An antibody Fv against holo-[acyl-carrier-protein] synthase

The surface this antibody covers on holo-[acyl-carrier-protein] synthase from Undibacterium is a largely helical patch bordered by strands. The helical part mixes polar, aliphatic and aromatic side chains, and the strands present a leucine and a valine. All structures and outcomes described here are computed predictions, not measurements.

Target sequence: MIFGIGTDIVRSARIEQALQKREGRFAEKILGPQELNAFHYRSQPHFSKAVRYLATRFAAKEALSKAMGTGFRNPLSWHGVQVLNSDNGRPIFVFGEELQAWFQSRRLSAHVTISDEHEYAVAFVVIESLDSVCQK

Starting design: VH: EVQLVESGGGLVQPGRSLRLSCAASGFTFSKSNMHWVRQVPGKGLEWVSGIYWYGGTSGYVKSVKGRFTISRDNAKNSLYLQMNSLRAEDTALYYCVKGGYDSSGYNYLGSWGQGTLVTVSS VL: DIQMTQSPSTLSASVGDRVTITCRASQSVYSYLAWYQQKPGKAPKFLIYKAKKRARGTPSRFSGSGDGTEFSLTISSLQPDDFATYYCLELFSSKYTFGQGTKVEIK

The two are predicted to dock like this:
Amino acid sequence: MIFGIGTDIVRSARIEQALQKREGRFAEKILGPQELNAFHYRSQPHFSKAVRYLATRFAAKEALSKAMGTGFRNPLSWHGVQVLNSDNGRPIFVFGEELQAWFQSRRLSAHVTISDEHEYAVAFVVIESLDSVCQK
Amino acid sequence: EVQLVESGGGLVQPGRSLRLSCAASGFTFSKSNMHWVRQVPGKGLEWVSGIYWYGGTSGYVKSVKGRFTISRDNAKNSLYLQMNSLRAEDTALYYCVKGGYDSSGYNYLGSWGQGTLVTVSS
Amino acid sequence: DIQMTQSPSTLSASVGDRVTITCRASQSVYSYLAWYQQKPGKAPKFLIYKAKKRARGTPSRFSGSGDGTEFSLTISSLQPDDFATYYCLELFSSKYTFGQGTKVEIK
């Protein structure tokens, strides 16, 4: 059963502009530790690839916020979730302790898909209820 | 191929300062995250601090936060640990460690130096 | 902060034995776990990362298993070269945490 859905689209130029203001501190605001490793790994040969990476994670976390219906407030924070890749390359959510507890206590599971072109990143999130019994 | 040579250890009195250096070669230092790991002789390993390739600090173990500062100079292929307000419990062998990151997104500690011994004693 | 607990602390075994060392995390570290071997007077040697993937040069008798909070390192047929201390390491957080170590010694 679907608990909620969310989508977000982000222009890469917006992300690049935010990065230029803060010499990479914007990336540290949005990304968790493993995401920061991936972002910086991409920066050395091609900064545009790092910008696109950050745009995808920004869009995915915004889409999660919309699917949860809570906004970026307790239990959701920028560092309280990471968007990492599974062994087959698919994006997955990895939750911090507080957010993990929030999902577990409600028996919810989140799924994310991401698509990007050089100008835009889009993310789509589905939160499903693991209960066969409806209804709050 | 990868070589990490620590220096700057020695005997020092409590409350004093010491600066460790690590000279790196055999890899692209400016693309690697770097770490300090320490070990009291005969005891286990303790991660001390890490630094991202671009110079941002990933963190410090609680017992050294506020006293130790990790830094790097990519032009000199060098990693540093400034250790202030040293205590007896900081006595350990300090390893310079090269971080790694595979294409699937998994980090690891790869190559280790031989270590430099720091002894904090009156 | 994440706490890592290894068991046993010490293990006595003979050449040819199958040995298993376990590592428990205080919270999920997913597959961000590595294993290291250390012999006296030497720096640690990188064995396993991603919980299960052997580092280059790690003999096939070493295997890792687990995810989340429970992990194991298994040596299928212990060799004389394998008597050492083994450490697990979580690399999920920005602060890394070693287990306390497991000494494998000759019986």

Binder residues carry H: or L: for the heavy or light chain and are numbered sequentially, not by an antibody scheme. Target residues have no prefix. Each mutant is made from, and compared with, the working design, meaning the best so far.

1. L:Y30D puts aspartate in place of a CDR-L1 tyrosine that rests on Val94. The mutant ranks lower and is set aside. It has no reliable pose, but a short, charged side chain is plausibly a poor partner for valine.

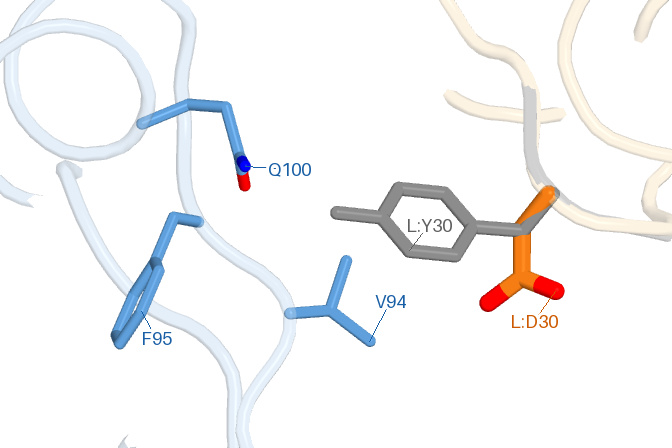
L:Y30D near Val94 and Phe95, with the old side chain gray, the new one orange and target residues blue. Throughout, dashed lines are the polar contacts of just the one model drawn; the text counts only contacts that most of the models share.

2. H:Y101F removes the hydroxyl from a CDR-H3 ring lying against Asn37 and Tyr41. The mutant ranks higher and becomes the working design. Phenylalanine keeps both contacts and adds His40, while H:Lys31, H:Tyr52 and H:Ser103 gain packing against His40, Pro33 and Tyr41, respectively. Without its hydroxyl, the ring may settle more closely against the helix.

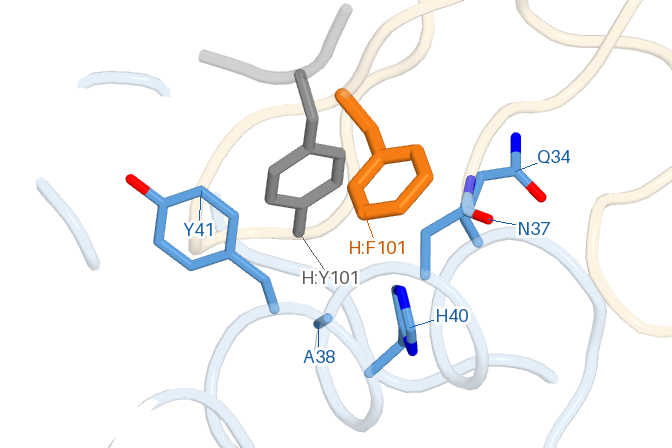
H:Y101F beside Asn37, His40 and Tyr41.

3. H:Y106R exchanges a CDR-H3 tyrosine that grazes Asn85 and Asp87 for arginine. This is predicted to be very harmful and is dropped. Although the nearby aspartate offers an opposite charge, no dependable pose emerges, and the faint original contacts do not explain the loss.

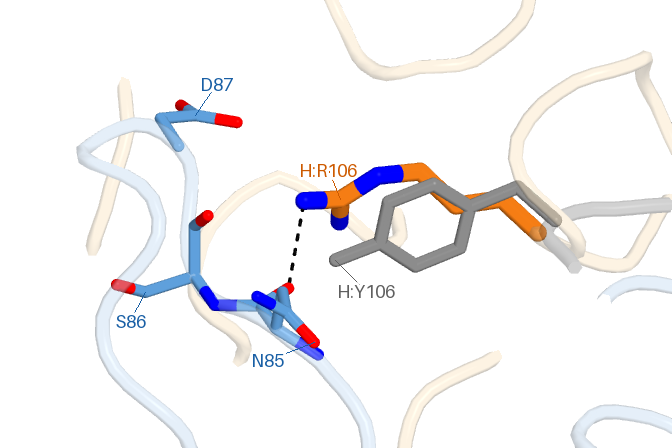
H:Y106R beside Asn85, Ser86 and Asp87.

4. H:S104P introduces proline where a CDR-H3 serine just reaches Ala38. The mutant ranks far lower and is discarded. Its placement is uncertain; proline may restrict the backbone in a way this loop cannot accommodate.

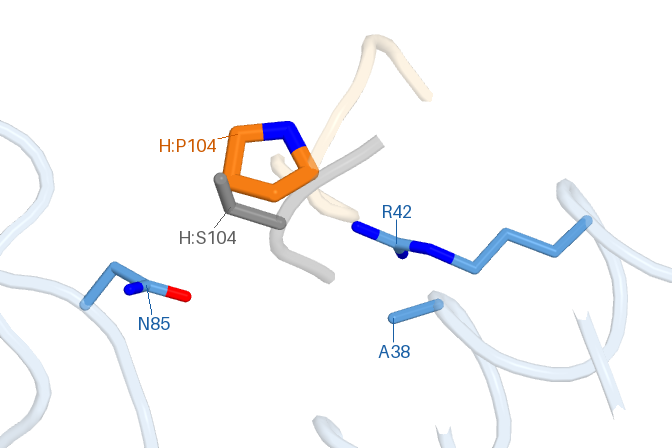
H:S104P near Ala38, Arg42 and Asn85.

5. L:Y30K substitutes lysine for the tyrosine, which in the working design lies against the target's Ile92. The mutation is predicted to be strongly harmful and is not kept. No pose can be trusted, but since both charges fare poorly, this site probably prefers an uncharged ring.

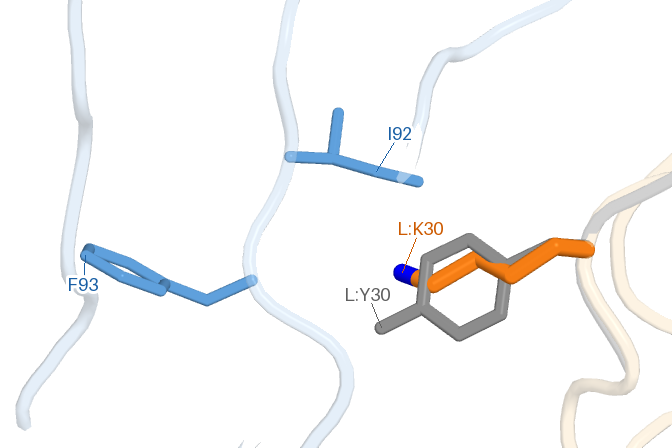
L:Y30K near Ile92 and Phe93.

6. H:G99Q and L:F92W come together. The CDR-H3 glycine has no steady contact, while the CDR-L3 phenylalanine touches Val94 and hydrogen-bonds through its backbone to Gln34. The pair ranks higher, and both mutations are carried forward. In a shifted pose, H:Gln99 hydrogen-bonds to Asn37, and L:Trp92 keeps the backbone bond while covering Gln34, Leu84 and Val94. H:Asn33 switches its hydrogen bond from Asn37 to His40, H:Tyr52 moves from Pro33 to Glu28 and Leu36, and H:Lys31 leaves His40. The broader ring, the new amide or both could account for the gain.

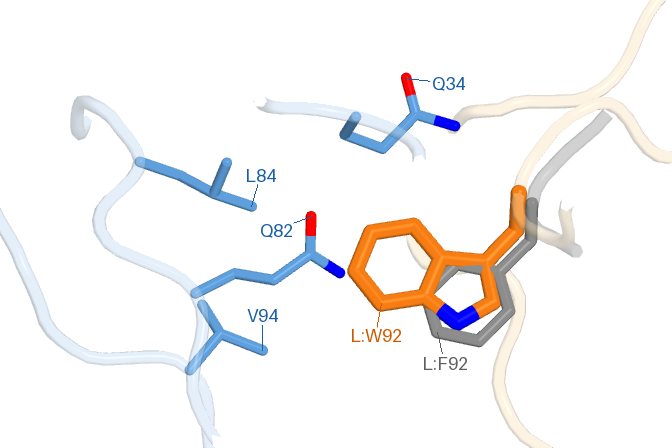
L:F92W among Gln34, Gln82, Leu84 and Val94.

7. H:K31Q and H:S103Y alter two residues that form backbone hydrogen bonds: the CDR-H1 lysine with Gln44, against which it also packs, and the CDR-H3 serine with Tyr41. This mutant ranks much lower and is abandoned. It cannot be placed reliably, and neither mutation can be blamed alone.

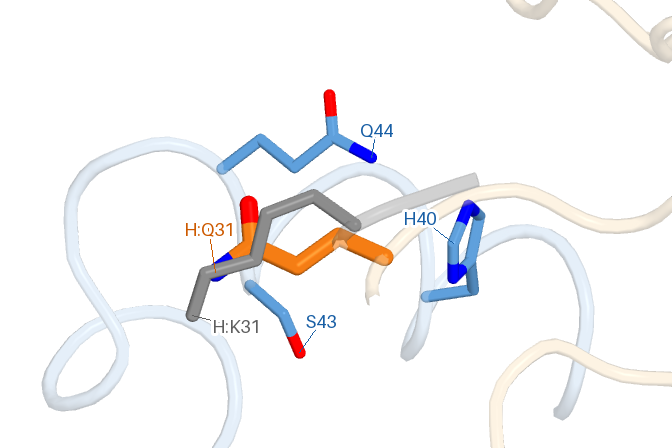
H:K31Q near His40, Ser43 and Gln44.

8. H:G105R builds an arginine onto a CDR-H3 position that only brushes Tyr41. The change is predicted to be harmful, so glycine stays. The arginine lies against Tyr41 but comes close to Arg42, and H:Ser103 loses its backbone bond to Tyr41. In this orientation, repulsion and the lost bond may outweigh the added packing.

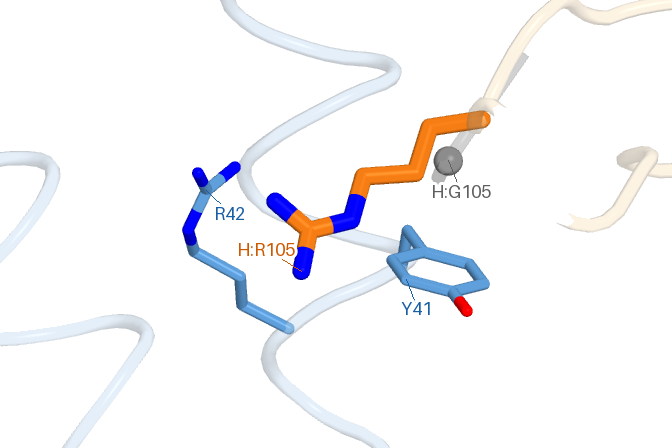
H:G105R beside Tyr41 and Arg42.

9. H:D102I replaces a CDR-H3 aspartate in marginal contact with Tyr41. The mutation is predicted to be helpful and joins the working design. Isoleucine makes no steady contact with the target, so the contacts do not explain the gain. An effect on loop shape or charge is possible.

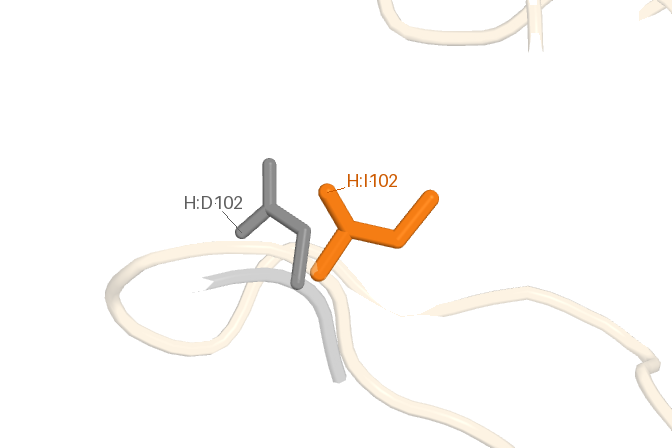
H:D102I, with no target residue close enough to draw.

10. L:Y32P turns a CDR-L1 tyrosine resting on Gln34 into proline. The mutant ranks lower and is left behind. Proline still touches Gln34, so the cost may lie in its smaller surface or constrained backbone.

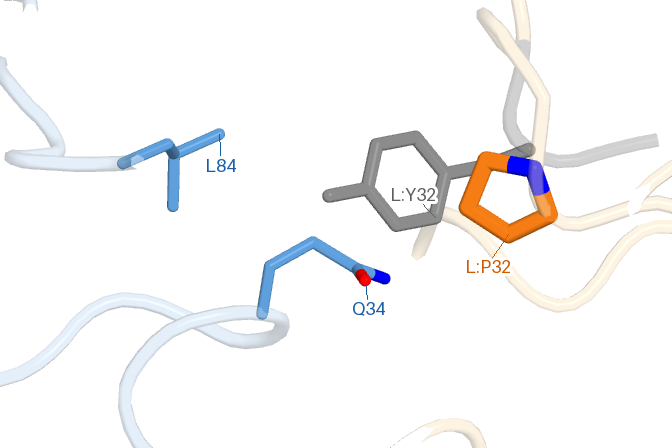
L:Y32P beside Gln34 and Leu84.

11. L:Y30F takes the hydroxyl off the ring, which now sits on Val94 again. This is predicted to be harmless but no improvement, and tyrosine is retained. Phenylalanine makes the same contact, suggesting that the ring is what aspartate and lysine fail to supply.

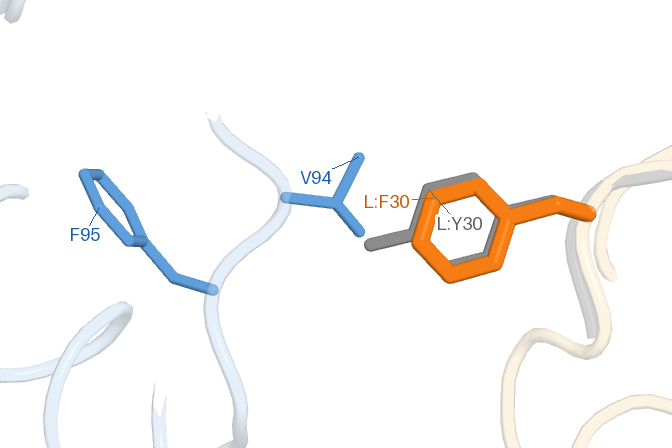
L:Y30F near Val94 and Phe95.

12. H:G105R is paired with L:K50R. The glycine lightly touches Asn37, Ala38 and Tyr41, and the CDR-L2 lysine just reaches Asp87. The mutant ranks about level with the working design, which stands. Both arginines form salt bridges with Asp87, and H:Arg105 also hydrogen-bonds to the backbone of Asn85 and Ser86. H:Ser104 gains packing against Tyr41, but H:Lys31 loses its bond to Gln44 and H:Asn107 its packing against Asn37. These losses, with the cost of stripping water from charges, may cancel the gains.

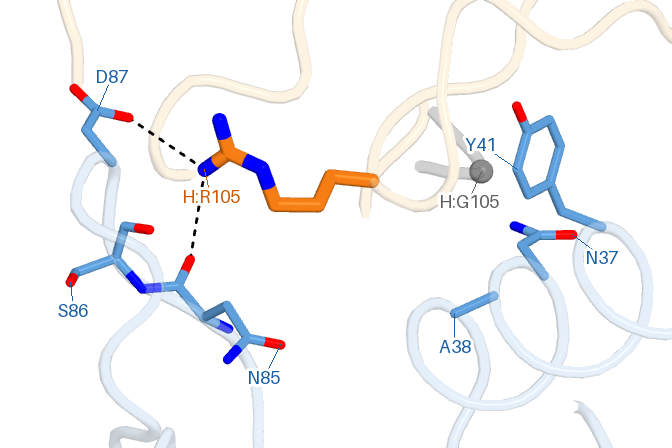
H:G105R with Tyr41, Asn85, Ser86 and Asp87.

13. H:Y52V shrinks a CDR-H2 tyrosine that spans Glu28, Leu36 and His40. Ranking far lower, the mutant is rejected. Valine reaches only His40, whose hydrogen bond passes from H:Asn33 to H:Trp53. The small side chain probably leaves Leu36 poorly covered.

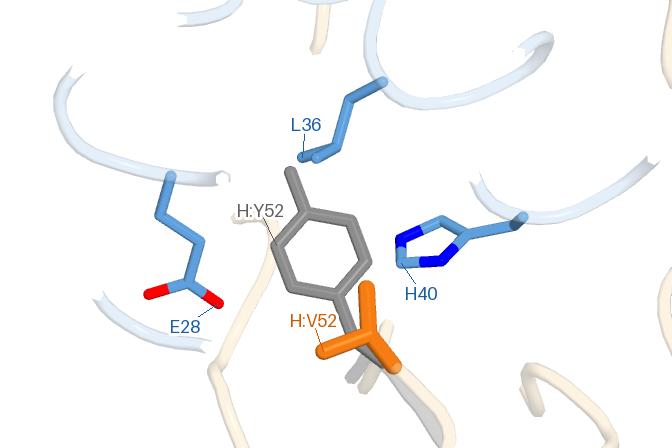
H:Y52V facing Glu28, Leu36 and His40.

14. H:Y54D replaces a CDR-H2 tyrosine that lies across Gly24, Glu28 and His40 and hydrogen-bonds to Glu28. The mutation is predicted to be harmful and is not adopted. Aspartate gives up that packing and sits near the like charge of Glu28, while His40 loses its bond with H:Asn33 and its packing with H:Tyr52. Repulsion and lost surface are both likely causes.

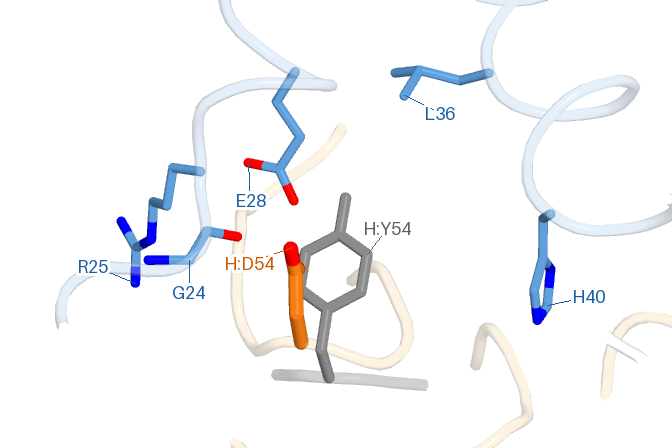
H:Y54D near Gly24, Glu28 and His40.

15. L:W92Y puts tyrosine in place of the tryptophan covering Gln34, Leu84 and Val94. The mutant ranks much lower, so tryptophan remains. Tyrosine keeps the backbone bond to Gln34 and adds a hydrogen bond to Gln82, but loses the packing. L:Tyr32 picks up Leu84, and H:Tyr52 leaves Glu28. A new polar bond apparently cannot replace the broad indole face.

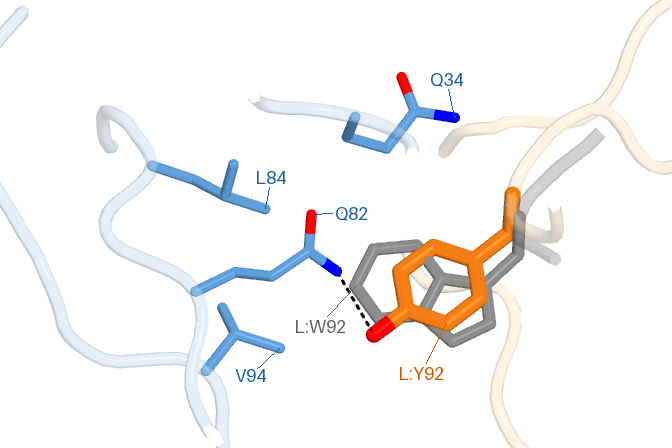
L:W92Y among Gln34, Gln82, Leu84 and Val94.

16. H:F101P and H:S103N change the phenylalanine set against Asn37, His40 and Tyr41, and a serine that now only skims Tyr41. Together they are predicted to be very harmful, and neither is kept. The pose is unresolved. Losing the ring and stiffening the loop is a plausible cause, though the asparagine may contribute.

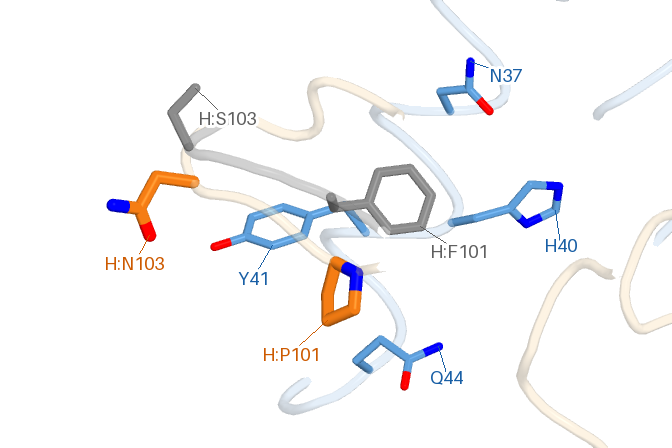
H:F101P and H:S103N near Asn37, His40, Tyr41 and Gln44.

17. H:Y54F removes the hydroxyl from the tyrosine that hydrogen-bonds to Glu28 and covers Gly24, Glu28 and His40. The mutant ranks higher and becomes the working design. Phenylalanine lies on Gly24, Arg25 and Glu28, and neighboring H:Trp53 gains Leu36 and Phe39. The backbone bond of H:Lys31 moves from Gln44 to His40, while H:Asn33 releases His40 and H:Tyr52 leaves Glu28. Better seating of the rings may more than repay the lost hydrogen bonds.

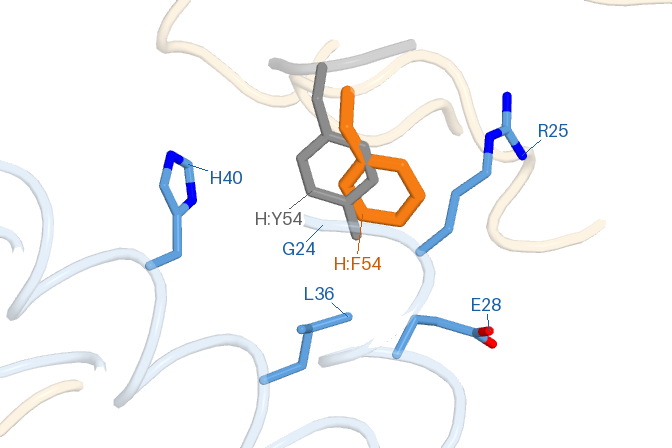
H:Y54F beside Gly24, Arg25 and Glu28.

The best design is mutant 17, which carries H:Y54F, H:G99Q, H:Y101F, H:D102I and L:F92W. It ranks far higher than the starting design, and its interface is predicted with confidence.

Final design: VH: EVQLVESGGGLVQPGRSLRLSCAASGFTFSKSNMHWVRQVPGKGLEWVSGIYWFGGTSGYVKSVKGRFTISRDNAKNSLYLQMNSLRAEDTALYYCVKQGFISSGYNYLGSWGQGTLVTVSS VL: DIQMTQSPSTLSASVGDRVTITCRASQSVYSYLAWYQQKPGKAPKFLIYKAKKRARGTPSRFSGSGDGTEFSLTISSLQPDDFATYYCLELWSSKYTFGQGTKVEIK

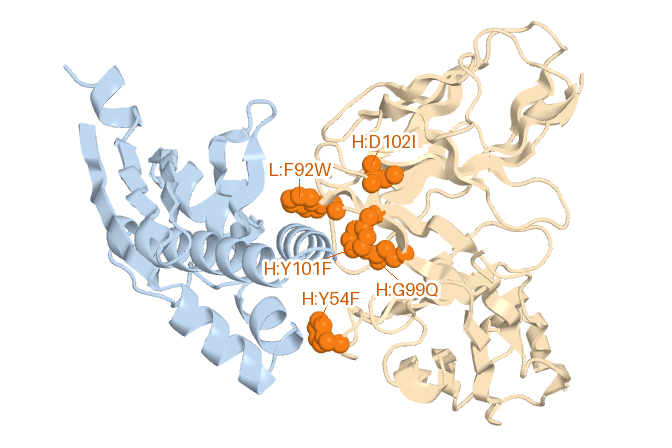
The final complex, with the target pale blue, the binder pale orange and side chains that differ from the start as orange spheres.

On this target, the predictions favor aromatic cover over both helices and strands. The helical face suits H:Tyr52 on Leu36, H:Trp53 across Leu36, Phe39 and His40, H:Phe54 over Gly24, Arg25 and Glu28, and H:Phe101 against His40, Tyr41 and Gln44. At the last two positions, phenylalanine ranks above tyrosine. The strands suit L:Trp92 over Leu84 and Val94, with either tyrosine or phenylalanine at L:30. Polar anchors come from the backbones of L:Leu91 and L:Trp92 to Gln34, the backbone of H:Lys31 to His40, and H:Asn107 to Asn37. Isoleucine is preferred to aspartate at H:102, for reasons that remain unclear.

The predictions disfavor charged replacements for the rings at L:30, H:54 and H:106, valine at H:52, tyrosine at L:92, and proline at the loop positions tried. Extra salt bridges and hydrogen bonds bring no predicted gain in the mutants that give up packing at L:92 or H:107 to form them.